# Reshaping a minibinder against a DUF4625 domain-containing protein

The target is a DUF4625 domain-containing protein from Flavobacteriaceae.

Target sequence: MSMKCEEDAPREGEDADNAGPVITINTPSANAVFYTDGGVDSPDYIVITADATDDSKIDMGSVTVYNDSGMQVEYYEETSSTQNGISIIDIYTSFRTIQPGNYTLEFKFEDILGNSSTVTRNVTCEYSEPSGGTDG

Starting binder: EEEEEYFSFKDMIEEIKKIAKENEDKLSKESYEELRKFIREMLGALAKGPPEERYKNYMKVLDKIRKIIEESQ

Here is the predicted structure of the unmutated complex.
């Protein structure tokens, strides 16, 4: 399997830690549930907020939303102001859909040295009938 | 009334984010952290409810954000 497999000795990875940014997902909660009425009424939005920190400056962060089939259905990207040496970056965005199902949020942040980190969070969209009978 | 379809929840988020980023350097670390917390809470509240009500609440959120920034200088 190892076509270029001669690097058996980790010469640098022993200390310099190639770990990417540390990711914190603020929302949504793991396995959060949100609702759609099929687009007839206002479906719920799910709010997506996350941040990452790193010893090196963070260059960019993104969240990609995949549906049950593994297809990308949403993408959002944020870049940091690297000229200030910022070690933290925030994502603020949202997602909604008219298709019930499981969705995977993939968060990826990359520092200016090329190290990256990826974290996923699963959420579920359920169908909910529009509330229309109460007139309240 | 049809004009409000161009100002989606994502547009609201982008405007709020823009204001915060443009003023980050003018705020103390503590004030900026408080602003970030406020924004997260407000986005959660704005995400629910009918579009017309969301827009009215969005305008109030913008006003509060601007006041927070102003009072922190």
């Amino acid at each position: 399997m190892s076509m270029k497999c001669e690097e058996d000795a980790p010469r640098e990875g022993e200390d310099a830690d190639n770990a990417g940014p540390v990711i914190t997902i603020n929302t949504p909660s793991a396995n959060a549930v949100f609702y759609t009425d099929g687009g007839v009424d206002s479906p719920d939005y799910i709010v997506i907020t996350a941040d990452a920190t790193d010893d090196s400056k963070i260059d960019m962060g993104s969240v990609t939303v995949y549906n049950d089939s593994g297809m990308q259905v949403e993408y959002y990207e944020e870049t940091s102001s690297t000229q200030n040496g910022i070690s933290i970056i925030d994502i603020y965005t949202s997602f909604r859909t008219i298709q019930p199902g499981n969705y995977t949020l993939e968060f990826k942040f990359e520092d200016i040295l090329g190290n990256s980190s990826t974290v996923t969070r699963n959420v579920t969209c359920e169908y909910s009938e529009p509330s229309g009978g109460t007139d309240g | 009334e049809e004009e409000e379809e161009y100002f989606s929840f994502k547009d609201m988020i982008e405007e709020i984010k823009k204001i915060a980023k443009e003023n980050e350097d003018k705020l103390s670390k503590e004030s900026y952290e408080e602003l970030r917390k406020f924004i997260r809470e407000m986005l959660g509240a704005l995400a629910k409810g009918p579009p017309e009500e969301r827009y009215k609440n969005y305008m109030k959120v913008l006003d509060k954000i601007r006041k927070i920034i102003e009072e922190s200088q």

All structures and outcomes here come from computational prediction, not from measurement.

## 1. Positions 9 and 14

If we swap F to Y at position 9 and E to D at position 14, binding is likely to be far poorer. In the binder's first helix, F9 rests against target Y45, V47 and S94, while E14 only grazes target Y76. The variant has no reliable docked pose. An added hydroxyl may fit badly in that largely nonpolar patch, but the swaps cannot be separated.

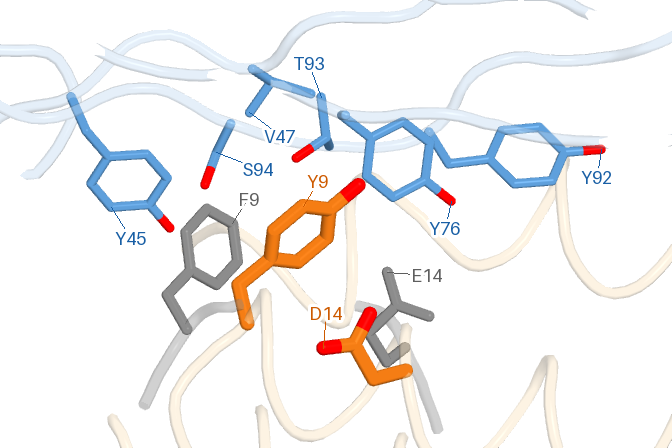
Binder F9 to Y and E14 to D near target Y45, V47, Y76 and S94, with old side chains gray, new ones orange and target residues blue. The close-ups each come from a single predicted structure, whose polar contacts are dashed; the text counts only contacts that most of the models share.

## 2. Positions 36 and 50

Due to R to N at position 36 and P to L at position 50, the predicted interaction is severely undermined. R36, in the second helix, forms salt bridges with target D51 and D90, whereas the loop residue P50 has no lasting contact. No convincing complex emerges. Short, neutral asparagine cannot replace those bridges, though losing the proline could also matter.

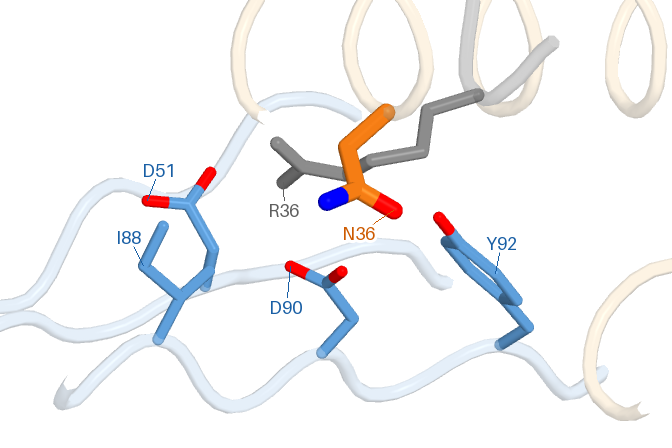
Binder R36 to N, with target D51, I88, D90 and Y92.

## 3. Position 36

Judged against the running best, R to Y at position 36 confers greatly diminished predicted binding. This swap alone leaves the binder's placement uncertain. Tyrosine is large but uncharged, so target D51 and D90 probably want a positive partner rather than mere bulk.

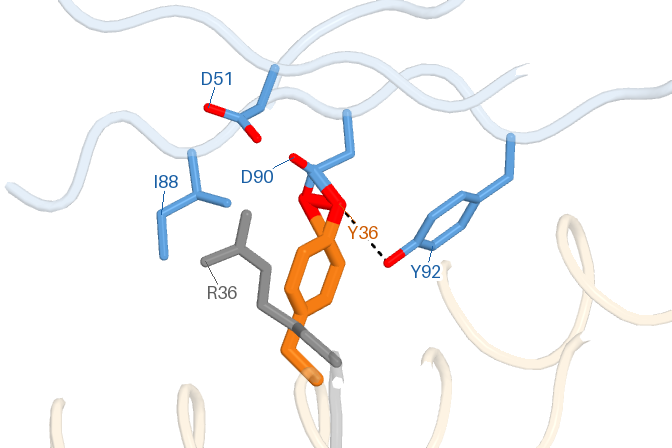
Binder R36 to Y, with target D51, I88, D90 and Y92.

## 4. Position 41

Here the modeled swap is E to K at position 41, and it appears to leave binding essentially unaffected. Neither side chain holds a contact with the target from this spot in the second helix, which may explain why reversing the charge is tolerated. E41 stays.

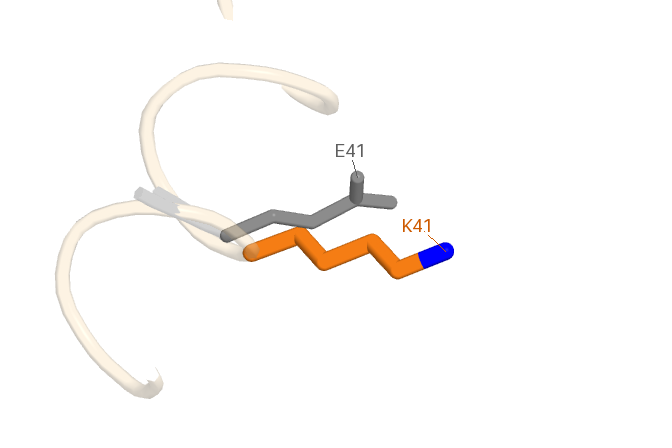
Binder E41 to K, with no target residue close enough to draw.

## 5. Positions 9 and 54

Against the target, F to M at position 9 with R to T at position 54 makes for a much worse predicted binder. F9 and the third helix's R54 both lean on target Y45, and the variant fails to dock convincingly. Trading a flat ring for a flexible chain while shortening R54 may leave that tyrosine poorly covered, though either swap could dominate.

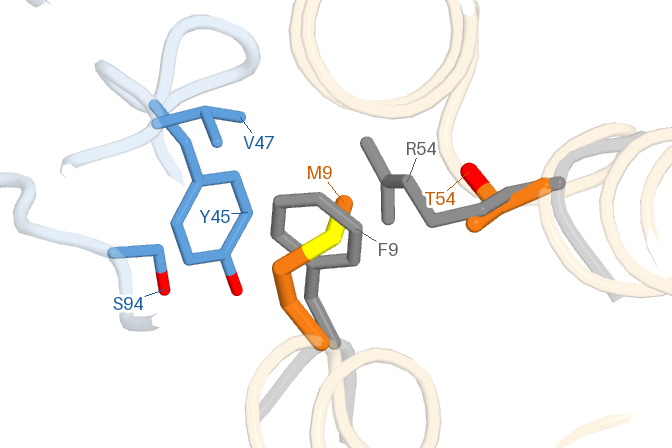
Binder F9 to M and R54 to T, with target Y45, V47 and S94.

## 6. Positions 24 and 36

If we swap E to V at position 24 and R to N at position 36, binding is expected to be far poorer. E24, in the first helix, only brushes target I86. Again there is no trustworthy pose, as with every replacement of R36, so I suspect the missing arginine and can conclude little about valine.

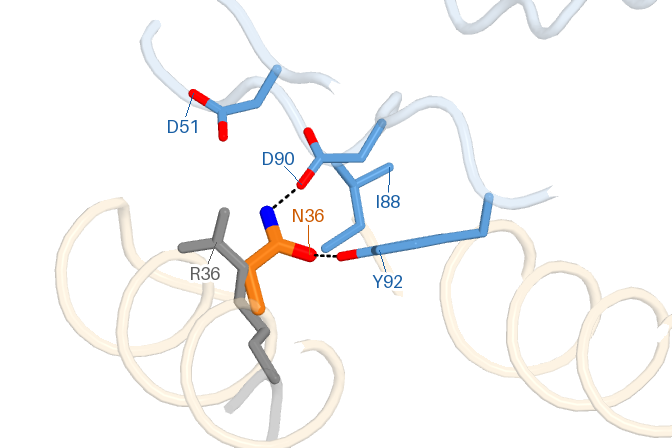
Binder R36 to N, with target D51, I88, D90 and Y92.

## 7. Position 4

Due to E to W at position 4, the predicted interaction is reinforced. This residue lies in the loop before the first helix and has no persistent target contact as either glutamate or tryptophan, so the contacts do not explain the gain. W4 enters the running best.

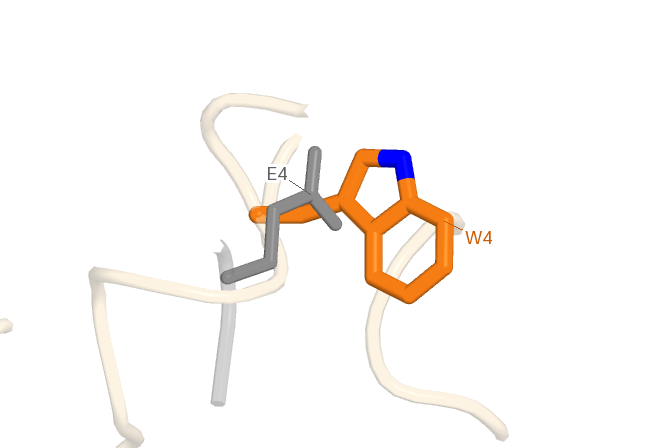
Binder E4 to W, with no target residue close enough to draw.

## 8. Position 17

Judged against the running best, K to H at position 17 confers sharply diminished predicted binding. From the first helix, K17 hydrogen-bonds to target Y76, forms a salt bridge with E78 and lies against Y92. Histidine still touches E78 and Y92 but makes neither polar link, plausibly because it is shorter and mostly neutral. A new salt bridge from binder R40 to target D51 does not compensate.

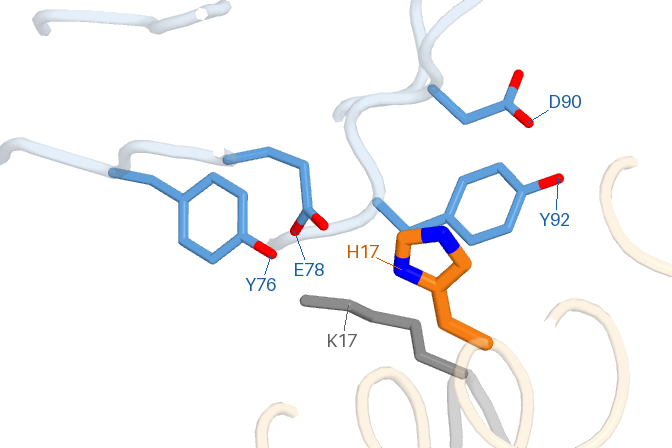
Binder K17 to H, with target Y76, E78, D90 and Y92.

## 9. Position 20

The model now carries A to L at position 20, which appears to impair binding severely. Neither residue engages the target, yet binder R54 loses its contact with target Y45. The larger side chain in the first helix may disturb the binder's own packing, though that is only an inference.

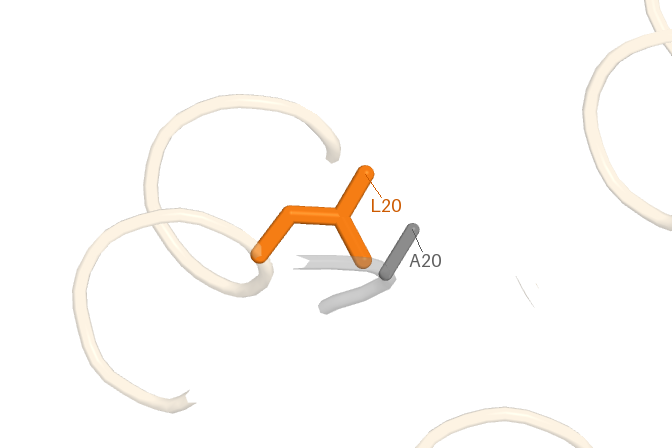
Binder A20 to L, with no target residue close enough to draw.

## 10. Position 13

Against the target, I to N at position 13 makes for a far worse predicted binder. I13, in the first helix, sits against target Y92 and T93, and with asparagine no dependable pose is found. A polar amide is probably a poor substitute for hydrocarbon beside that aromatic ring.

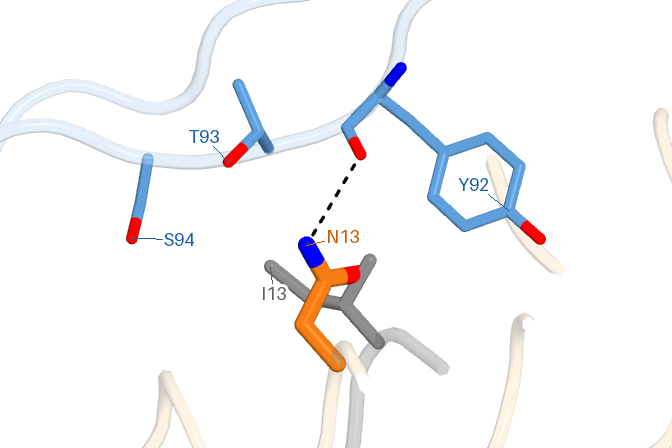
Binder I13 to N, with target Y92, T93 and S94.

## 11. Positions 14 and 19

If we swap E to N at position 14 and I to L at position 19, binding is likely to be poorer. Both lie in the first helix. N14 gives up the glutamate's faint touch on target Y76, and position 19 stays out of contact. So small a change hardly explains the decline.

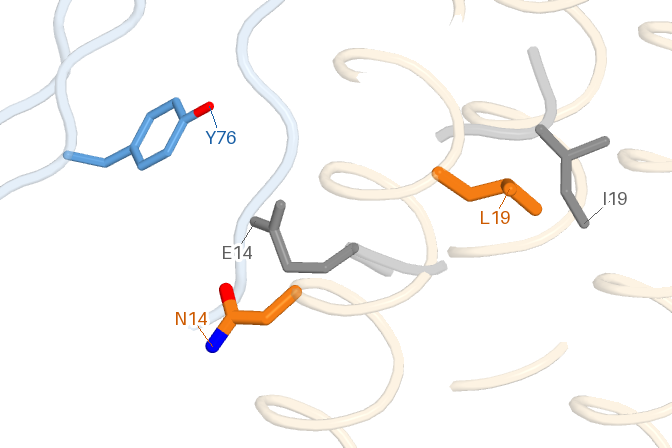
Binder E14 to N and I19 to L, with target Y76.

## 12. Positions 14 and 30

Due to E to N at position 14 and E to S at position 30, the predicted interaction is undermined. The touch on target Y76 disappears again, while position 30, in the second helix, engages nothing on the target before or after. N14 is the common suspect in these two variants, but it is never tried alone.

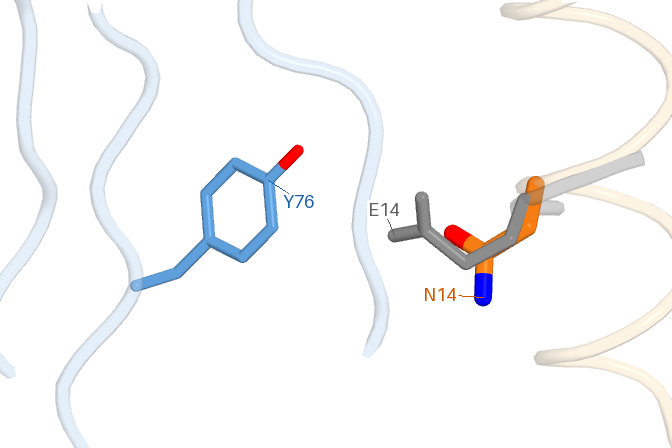
Binder E14 to N, with target Y76.

## 13. Positions 38 and 49

Judged against the running best, F to I at position 38 with G to L at position 49 confers greatly diminished predicted binding. The backbone of loop residue G49 hydrogen-bonds to target D44, and that bond vanishes with leucine. Position 38, in the second helix, has no regular target contact either way, so any effect there is presumably indirect.

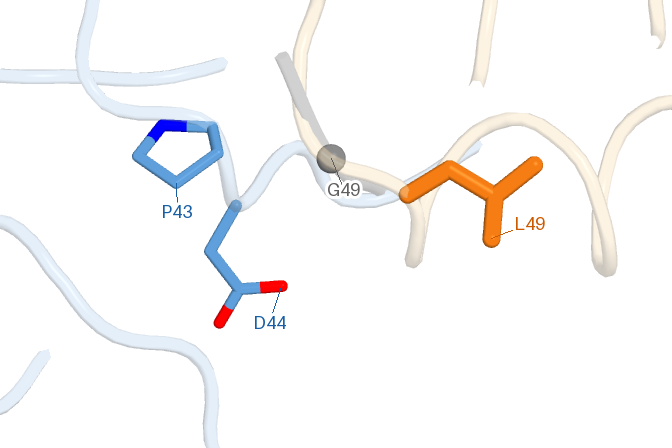
Binder G49 to L, with target P43 and D44.

## 14. Position 49

Modeled on its own, G to L at position 49 appears to impair binding. The bond to target D44 is again lost, perhaps because it needs a backbone conformation that glycine adopts more easily. The drop is smaller than in the previous variant, suggesting that replacing F38 carries its own cost, possibly in the binder's core.

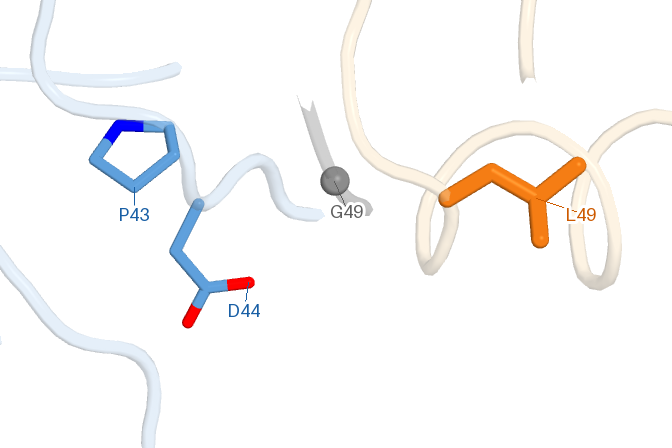
Binder G49 to L, with target P43 and D44.

## 15. Positions 17 and 44

Against the target, K to H at position 17 with G to L at position 44 makes for a better predicted binder. In the second helix, G44 scarcely reaches target V47, whereas L44 nestles against both T27 and V47. H17 touches target E78, D90 and Y92 without the lysine's polar links, and binder R54 leaves target Y45.

Since H17 alone does badly, the gain probably comes from leucine filling space over the target's strands, although the swaps may cooperate. Both join W4 in the running best.

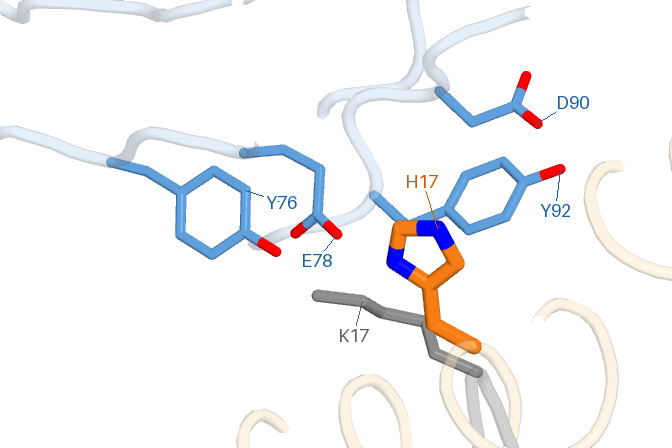
Binder K17 to H, with target Y76, E78, D90 and Y92.

## 16. Positions 24 and 46

If we swap E to I at position 24 and L to M at position 46, binding is likely to be better. E24 only skims target I88, while I24 settles against Q83 and I88, a natural setting for a nonpolar side chain. Position 46, in the second helix, stays out of contact.

Binder H17 also gains hydrogen bonds to target Y76 and the backbone of D90, and binder K21 gains one to the backbone of T79. The first helix may be seated more snugly, though neither swap can take sole credit. Both are kept.

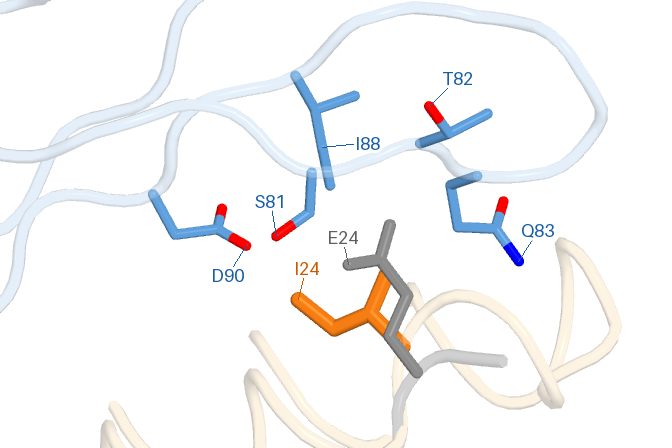
Binder E24 to I, with target S81, T82, Q83, I88 and D90.

## What this target wants

The best design carries W4, H17, I24, L44 and M46. It has a confidently modeled interface and is predicted to bind far better than the starting binder.

Final binder: EEEWEYFSFKDMIEEIHKIAKENIDKLSKESYEELRKFIREMLLAMAKGPPEERYKNYMKVLDKIRKIIEESQ

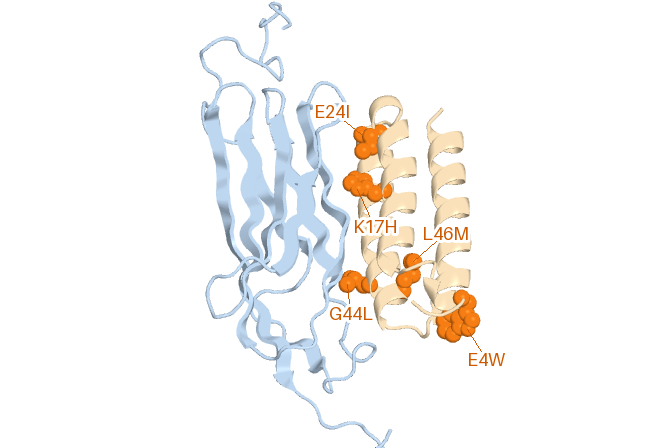
The whole final complex, with the target pale blue, the binder pale orange and side chains that differ from the start as orange spheres.

The predictions favor nonpolar side chains from the binder's first two helices lying across the target's strands. Binder F9 covers target Y45 and V47, binder I13, I39 and L43 gather around target Y92, and binder I24 and L44 extend the interface to target I88 and T27.

They also favor positive charges facing the target's acids. R36 with target D51 and D90 is the best-supported pairing, while K10 with target E74 and K21 with target E78 are seen but untested. Binder Y32 and R40 add hydrogen bonds to target D90 and N26. Histidine at position 17 is favored only in designs that also carry L44, and W4 helps for reasons unseen.

The models argue against neutralizing R36, making I13 polar, or putting leucine at position 20 or 49. Keeping F9, E14 and F38 is also prudent, although that evidence comes from paired swaps.